A helical minibinder against a cyclic phosphodiesterase-like protein

The target was a cyclic phosphodiesterase-like protein from Kiritimatiellota, or possibly one domain of it.

Target sequence: MKPFAYSIWLMPCAEQRTELEQIIRELSVRCRAPLFIPHTTLCSGIWSKSEEDLRDAFERLAAQTAPVELDVRGIDWTDHWNSFFFLRLRGAEDLFQRAASCIERSHLSEVGSHLSLLYRFNPEGLDREALRQELVGRLPPCIRFDSVALVRPLTGLWEDVDQWKILLSADLTG

The starting binder was a helical miniprotein of 66 residues: SRRRRELRERYLRTIDELADIIDELDALKDATTSEEERARIQAQLDGVYEQMDIEQNNRMEAFMAA

Predicted complex (target, then binder):
């Protein structure tokens, strides 16, 4: 079986997901970038040939984790393709470290906990400081995450992120 | 764009080649009972998976520049 680079996403609660989806959709249209589901990556780069073993680890993680609330510290960015324009989040550091320890071949984010609003596809002429100022009044003070998703990329390519498949969803019940 | 499509195709071929190497290393590991040799083979597997991460990142950096 061909290996895939799986991800595990923390999913915002329904009410906040709707607000974040609206922001992502607006930016996607304005900046000609792909749509994607609002999420905070718990771990990624999980190359696996055994979906069954990965599903088992995912279910154990969900069963051991209570819903978490992460503080929104504002909008930040880098020029890296996967951390181009995002909400900087704080909290639940033990959860991120535990997930990285429990999942074979997983990676932690280099920028720390975040929720992307826009990926780098068409950056020319984009003024991220102006975008940040437009959004500042719409940011919640915190985001509640009450579920996790196991995600398989279609091809492992970020231009296809709008086609990535959620294989499993689980409520955080721990 | 044509350049982005070329980068996509090159990436997919490279991933297929790495997957073949993984299959060969998995078969070798399954045939080996020495814990020392199995550990060496596992280190090689870990290296190939690391190369897959590198290829994905390099392709996306090239895609962003195209």
């Amino acid at each position: 079986m061909k290996p895939f680079a799986y991800s595990i996403w923390l999913m915002p609660c329904a009410e906040q997901r709707t607000e974040l989806e609206q922001i992502i959709r607006e930016l996607s249209v304005r900046c000609r970038a792909p749509l994607f589901i609002p999420h905070t990556t718990l771990c990624s780069g999980i190359w696996s040939k055994s979906e069954e073993d990965l599903r088992d680890a995912f279910e154990r993680l969900a069963a051991q984790t209570a819903p978490v609330e992460l503080d929104v510290r504002g909008i930040d960015w880098t020029d890296h393709w996967n951390s181009f324009f995002f909400l900087r989040l704080r909290g639940a550091e033990d959860l991120f470290q535990r997930a990285a320890s429990c999942i074979e071949r997983s990676h932690l984010s280099e920028v720390g906990s975040h929720l992307s609003l826009l990926y780098r596809f068409n950056p020319e002429g984009l003024d991220r400081e102006a975008l940040r100022q437009e959004l500042v009044g719409r940011l919640p003070p915190c985001i509640r995450f009450d579920s996790v998703a196991l995600v398989r990329p279609l091809t492992g390519l970020w231009e296809d992120v709008d086609q990535w498949k959620i294989l499993l969803s689980a409520d955080l019940t721990g | 764009s044509r350049r982005r499509r070329e980068l996509r195709e090159r990436y997919l071929r490279t991933i297929d080649e790495l997957a073949d190497i993984i299959d060969e290393l998995d078969a070798l590991k399954d045939a080996t009972t020495s814990e020392e040799e199995r550990a060496r083979i596992q280190a090689q597997l870990d290296g190939v998976y690391e190369q897959m991460d590198i290829e994905q990142n390099n392709r996306m950096e090239a895609f962003m520049a195209a």

The target's site included strand residues around Trp47 and several loops: the amino terminus and the stretches around Trp81, Arg105, Phe121 and Glu159. All structures and all changes in binding came from computation, and none was checked by experiment. Each trial made substitutions in the best binder so far, called the parent, and was compared with it.

Trial 1 introduced p.Ile22Ala + p.Glu61Ala, shortening a side chain in each of the binder's two helices. The starting design had no reliable placement on the target, so neither original residue had known partners. The pair was predicted to leave binding essentially unchanged. The variant could not be placed reliably either, and the starting design remained the parent.

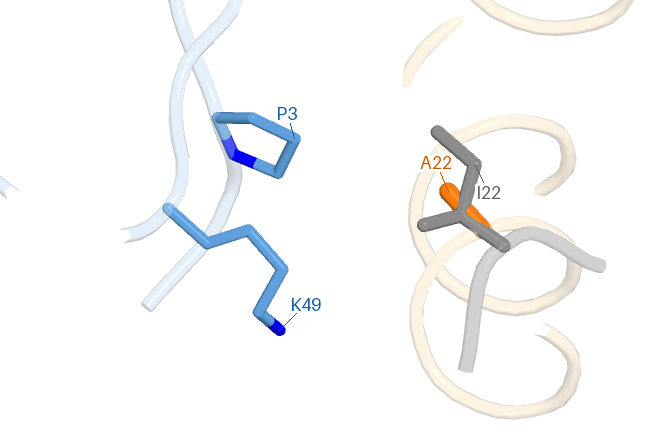
Binder p.Ile22Ala near target Pro3 and Lys49, with the old side chain in gray, the new one in orange and the target's residues in blue. Throughout, dashed lines are the polar contacts of just the one model drawn; only those that persist from model to model count as bonds in the text.

Trial 2 combined p.Tyr11Trp in the first helix with p.Met64Phe in the second, again at positions without assignable contacts. This variant was predicted to strengthen binding greatly and became the parent. It took up a defined position, with Trp11 against the target's Trp47 and Leu157. Phe64 lay against the target's Trp81, Arg120, Phe121 and Glu159, and its backbone hydrogen-bonded to Arg120. The larger aromatic surfaces may have anchored the helices on separate nonpolar patches, although their individual contributions were not resolved.

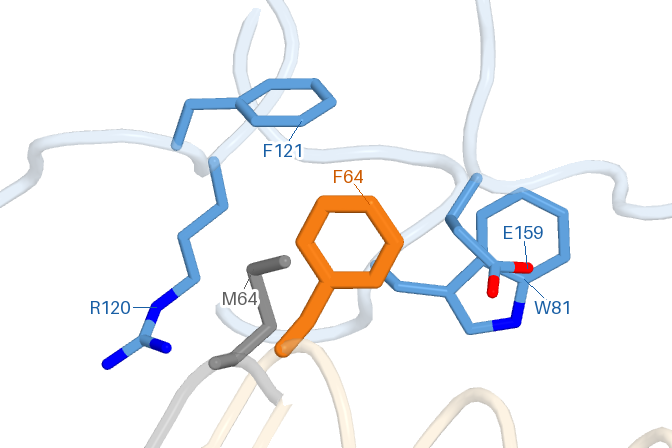
Binder p.Met64Phe with target Trp81, Arg120, Phe121 and Glu159.

Trial 3 tested p.Arg8Leu + p.Met60Lys. Arg8 had rested on the target's Leu157 and formed salt bridges with its Glu159 and Asp160, while Met60 had touched target Trp81, Trp158 and Glu159. A large weakening of binding was predicted, and no dependable complex emerged. Leucine cannot pair with carboxylates, and lysine brought a charge between tryptophans, so either substitution could have been responsible.

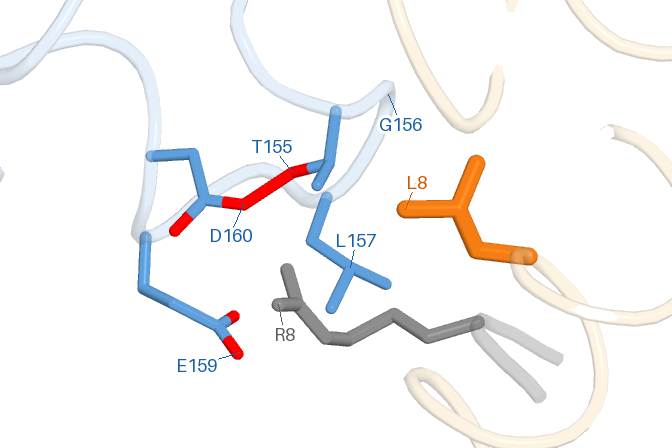
Binder p.Arg8Leu beside target Leu157, Glu159 and Asp160.

In trial 4, p.Met52Tyr + p.Phe64Tyr altered the second helix. Met52 had lain against the target's Pro3 and Trp47, and Phe64 in the cluster around target Trp81 and Phe121. The two tyrosines were predicted to weaken binding sharply, leaving the binder's position uncertain. A rigid ring may have fitted poorly where flexible methionine had been, or the hydroxyl added at position 64 may have been hard to accommodate.

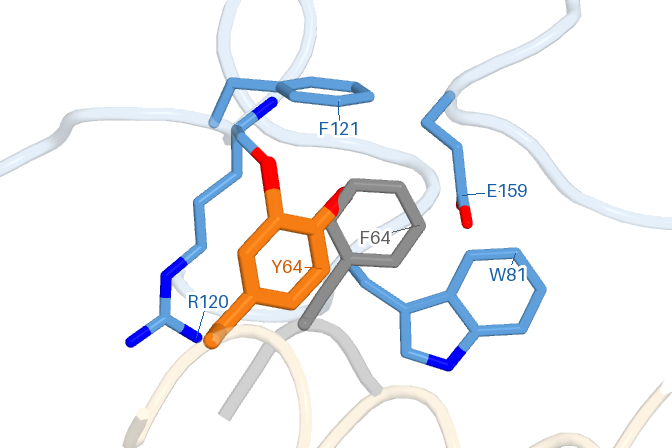
Binder p.Phe64Tyr with target Trp81, Arg120, Phe121 and Glu159.

Trial 5 made p.Arg4Gln + p.Phe64Tyr. Both original residues had touched the target's Phe121, Arg4 by a hydrogen bond to its backbone and Phe64 by packing. Binding was predicted to weaken markedly. Gln4 found no lasting partner, and Tyr64 kept its contacts with target Trp81 and Arg120 but lost Phe121 and Glu159. Binder Ile15 also left target Trp47, and binder Met60 left target Trp158. Losing hold of Phe121 from both helices may have loosened the wider interface.

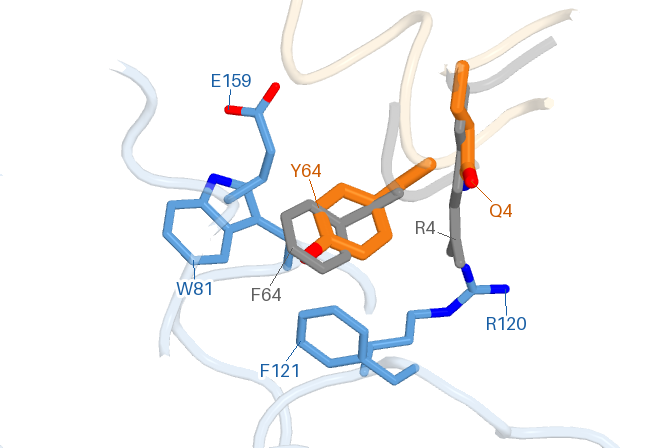
Binder p.Phe64Tyr and p.Arg4Gln with target Trp81, Arg120, Phe121 and Glu159.

Trial 6 examined p.Asp53Trp alone, in the middle of the second helix, where the aspartate had hydrogen-bonded to the target's Trp47 and His107. The substitution was predicted to weaken binding. Trp53 gave up those bonds and settled against target Gly45 and His107. New contacts joined binder Trp11, Glu50 and Gln56 to target Thr155, His107 and Trp47, respectively, while binder Ala19, Asp23 and Met60 lost contacts with target Lys2, Met1 and Glu159. In this parent, the indole's packing apparently did not repay what was lost.

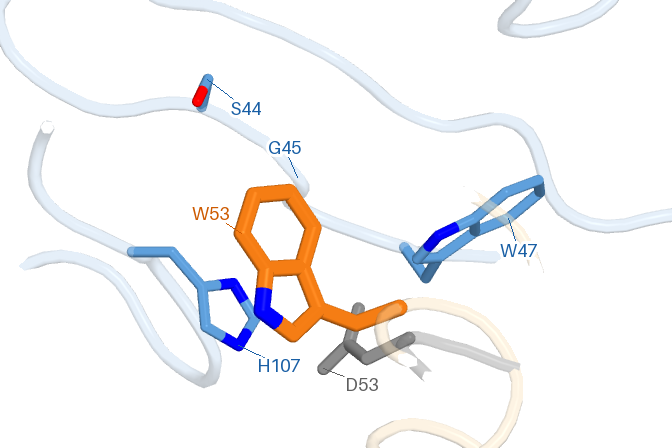
Binder p.Asp53Trp with target Ser44, Gly45, Trp47 and His107.

Trial 7 applied p.Arg8Tyr + p.Phe64Val to the arginine that paired with target Glu159 and Asp160 and the ring that lay by target Trp81 and Phe121. Together they were predicted to weaken binding severely, and the binder could no longer be positioned with confidence. Tyrosine lacks the complementary charge, and short, branched valine suits helices poorly and probably could not span the aromatic cluster. The two effects could not be separated.

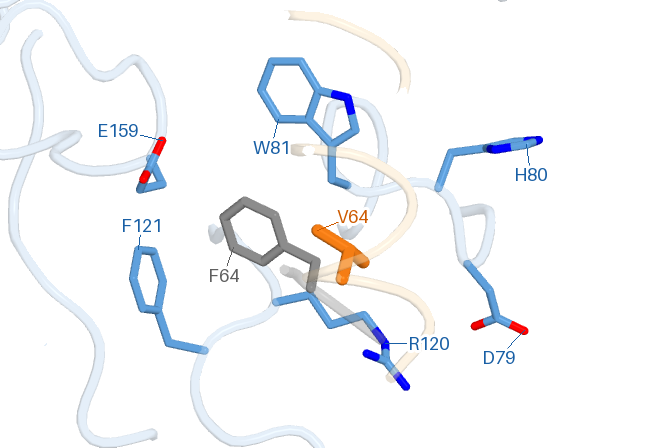
Binder p.Phe64Val, with the variant overlaid on the parent's pose, near target Trp81, Arg120, Phe121 and Glu159.

Trial 8 brought together p.Asp23Trp + p.Phe63Tyr. In the first helix, Asp23 had formed a salt bridge with the target's Lys49 and a hydrogen bond to the backbone of its Met1. In the second, Phe63 had leaned on target Glu159. The prediction was for much weaker binding, with no settled arrangement of the two proteins. Replacing a well-paired carboxylate with a bulky indole was the more drastic change, but the added hydroxyl could also have contributed.

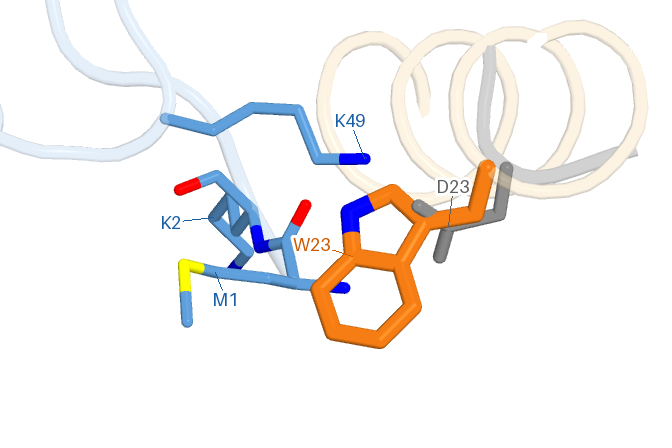
Binder p.Asp23Trp, with the variant overlaid on the parent's pose, near target Met1, Lys2 and Lys49.

Trial 9 introduced two amides through p.Asp16Asn + p.Tyr49Gln. Asp16 had been paired with the target's Lys2, and the binder's Tyr49 had packed against target Trp47 and Arg105. These substitutions were predicted to weaken binding substantially, and the complex became ill defined. Asparagine preserves the shape of aspartate without its charge, and glutamine lacks a broad aromatic face, so each plausibly removed a useful interaction.

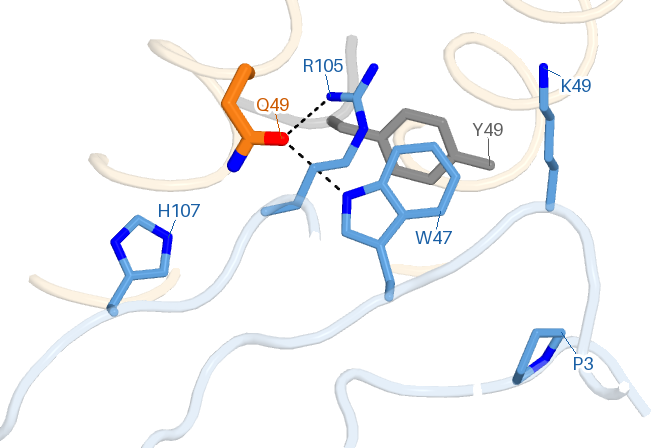
Binder p.Tyr49Gln among target Pro3, Trp47, Lys49, Arg105 and His107.

Trial 10 placed p.Arg59Tyr + p.Phe64Trp toward the end of the second helix. Arg59 had formed a salt bridge with target Glu159, which Phe64 also touched alongside target Trp81, Arg120 and Phe121. Predicted binding weakened considerably. Tyr59 hydrogen-bonded to Glu159 and met target Leu157, while Trp64 kept the packing partners and added target Val161, but lost the backbone bond to Arg120. Binder Asn57 gained a hydrogen bond to target Trp81, and binder Ala19 left target Lys2. The extra packing may not have made up for the lost salt bridge and backbone bond.

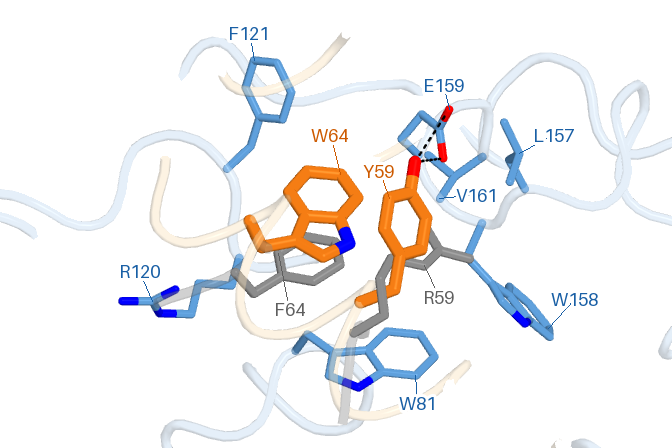
Binder p.Phe64Trp and p.Arg59Tyr with target Trp81, Arg120, Phe121, Leu157 and Glu159.

In trial 11, p.Glu61Asp shortened a second-helix side chain that had hydrogen-bonded to the target's His80. It was predicted to strengthen binding, and the variant became the parent, carrying Trp11, Asp61 and Phe64. Asp61 lost that bond and only grazed target Trp81, so its own contacts did not explain the gain. Elsewhere, binder Asp46 formed a salt bridge with target Arg105 and binder Gln56 met target Trp47, suggesting that the helix had seated itself a little differently.

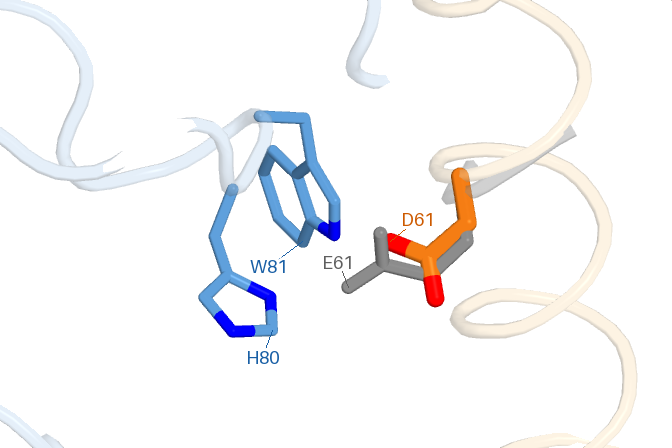
Binder p.Glu61Asp beside target His80 and Trp81.

Trial 12 tested p.Arg8Gln + p.Asp46Glu. Arg8 had retained its contacts with target Leu157, Glu159 and Asp160, while Asp46 had paired with target Arg105 close to the like-charged target Glu104. The variant was predicted to bind far more weakly and lacked a trustworthy placement. A longer acid might have met more repulsion from Glu104. However, a third uncharged replacement for Arg8 had now coincided with an undefined complex, pointing to a need for its charge, though always alongside another substitution.

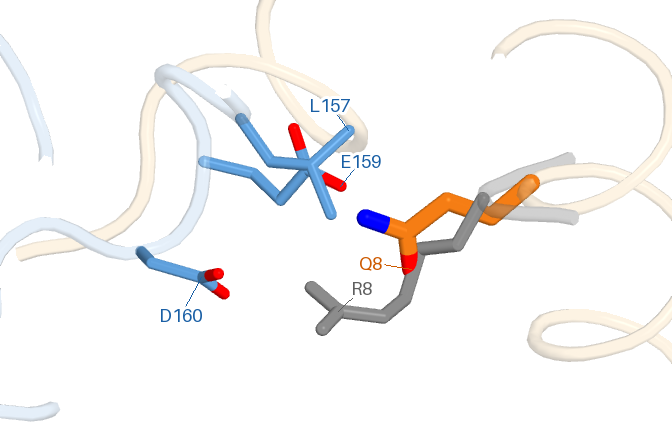
Binder p.Arg8Gln, with the variant overlaid on the parent's pose, near target Leu157, Glu159 and Asp160.

Trial 13 combined p.Asp53Trp + p.Phe64Met. Asp53 had hydrogen-bonded to target Trp47 and His107, and Phe64 had occupied the cluster around target Trp81. The combination was predicted to strengthen binding and became the parent. Trp53 lay on target Gly45 and His107, and Met64 reproduced the phenylalanine's contacts, including the backbone bond. Binder Glu50 gained a hydrogen bond to target His107, as did binder Asn57 and Asp61 to target Trp81. Binder Arg8 and Trp11 left target Leu157, and binder Asp46 lost its salt bridge. Since Trp53 alone had been unfavorable in trial 6, its value probably depended on Asp61, the more pliable Met64, or both. The return to methionine also suggested that Trp11 had mattered in trial 2.

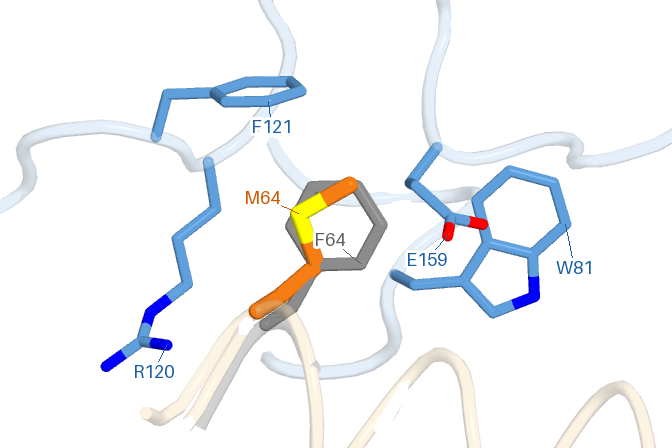
Binder p.Phe64Met with target Trp81, Arg120, Phe121 and Glu159.

Trial 14 made p.Ala65Trp near the binder's carboxyl terminus, where alanine had only brushed the target's Arg120. This single substitution was predicted to weaken binding greatly, and no credible complex remained. So slight an original contact offered little explanation, although the indole may have crowded the target loop that held the neighboring Met64.

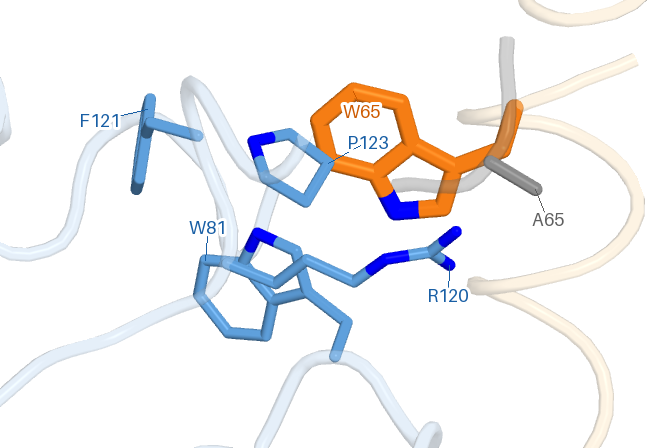
Binder p.Ala65Trp near target Trp81, Arg120, Phe121 and Pro123.

In trial 15, p.Asp26Lys + p.Glu50Ser replaced an acid in each helix. Asp26 had formed a salt bridge with the target's Lys49, and Glu50 a hydrogen bond with its His107. A pronounced weakening of binding was predicted. Neither new residue kept a stable target contact. Binder Arg8 regained target Leu157 and binder Asp46 moved away from target Glu104, but binder Met64 lost target Glu159. Lys26 would be expected to repel Lys49, and serine was probably too short to reach His107.

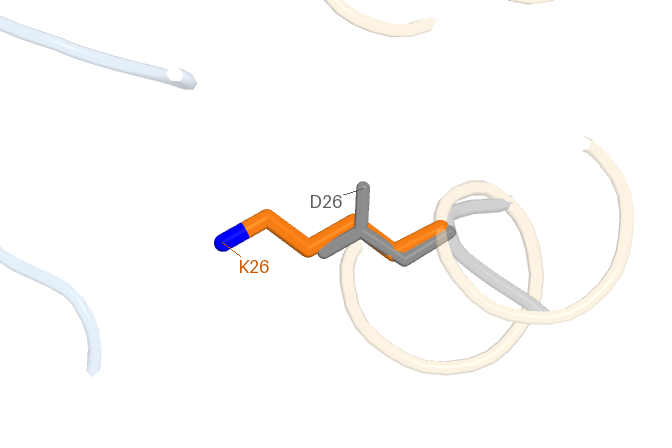
Binder p.Asp26Lys, with the parent overlaid on the variant's pose and no target residue near enough to be drawn.

Trial 16 applied p.Tyr49Glu to the binder's ring that had rested on target Trp47 and Arg105. On its own, it was predicted to weaken binding drastically, leaving the binder without a defined position. Although glutamate could in principle pair with arginine, this result and the glutamine of trial 9 suggested that the position needed aromatic surface more than a polar partner.

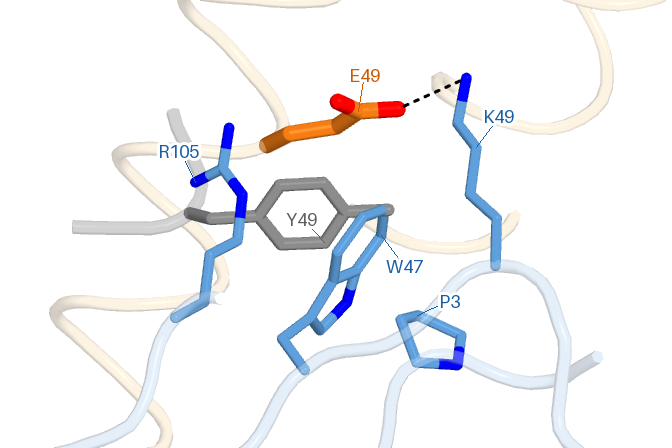
Binder p.Tyr49Glu with target Pro3, Trp47, Lys49 and Arg105.

The best design overall came from trial 13. It differed from the start by p.Tyr11Trp + p.Asp53Trp + p.Glu61Asp, had a confidently modelled interface and was predicted to bind far more strongly.

Final sequence: SRRRRELRERWLRTIDELADIIDELDALKDATTSEEERARIQAQLDGVYEQMWIEQNNRMDAFMAA

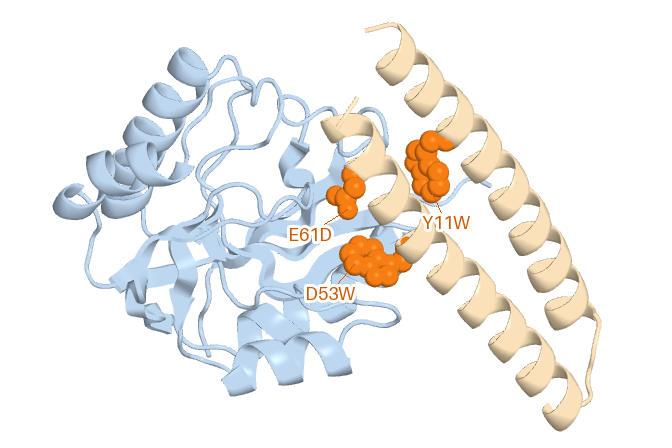
The final complex, with the target in pale blue, the binder in pale orange and side chains that differ from the start as orange spheres.

The predictions favored a binder that covered the target's exposed tryptophans with large, mostly nonpolar side chains. Binder Trp11, Tyr49 and Met52 surrounded target Trp47, with the clearest evidence for the ring at position 49. Binder Met60 and Met64 covered target Trp81, and phenylalanine also served at position 64. Tryptophan at binder position 53, over target Gly45 and His107, was favored only in the company of Asp61 and Met64.

Around this core, the predictions favored complementary charges: binder Arg8 and Arg59 toward the target's acidic Glu159 loop, and binder Asp16, Asp23 and Asp26 toward target Lys2 and Lys49. Binder Arg4, Glu50, Asn57 and Asp61 supplied hydrogen bonds, with aspartate preferred to glutamate at position 61. The clearest things to avoid were an acid at binder position 49 and great bulk at 65. Removing the paired charges, or placing tyrosine, valine or tryptophan at 64, also accompanied much weaker predicted binding, although those substitutions were tested only in pairs.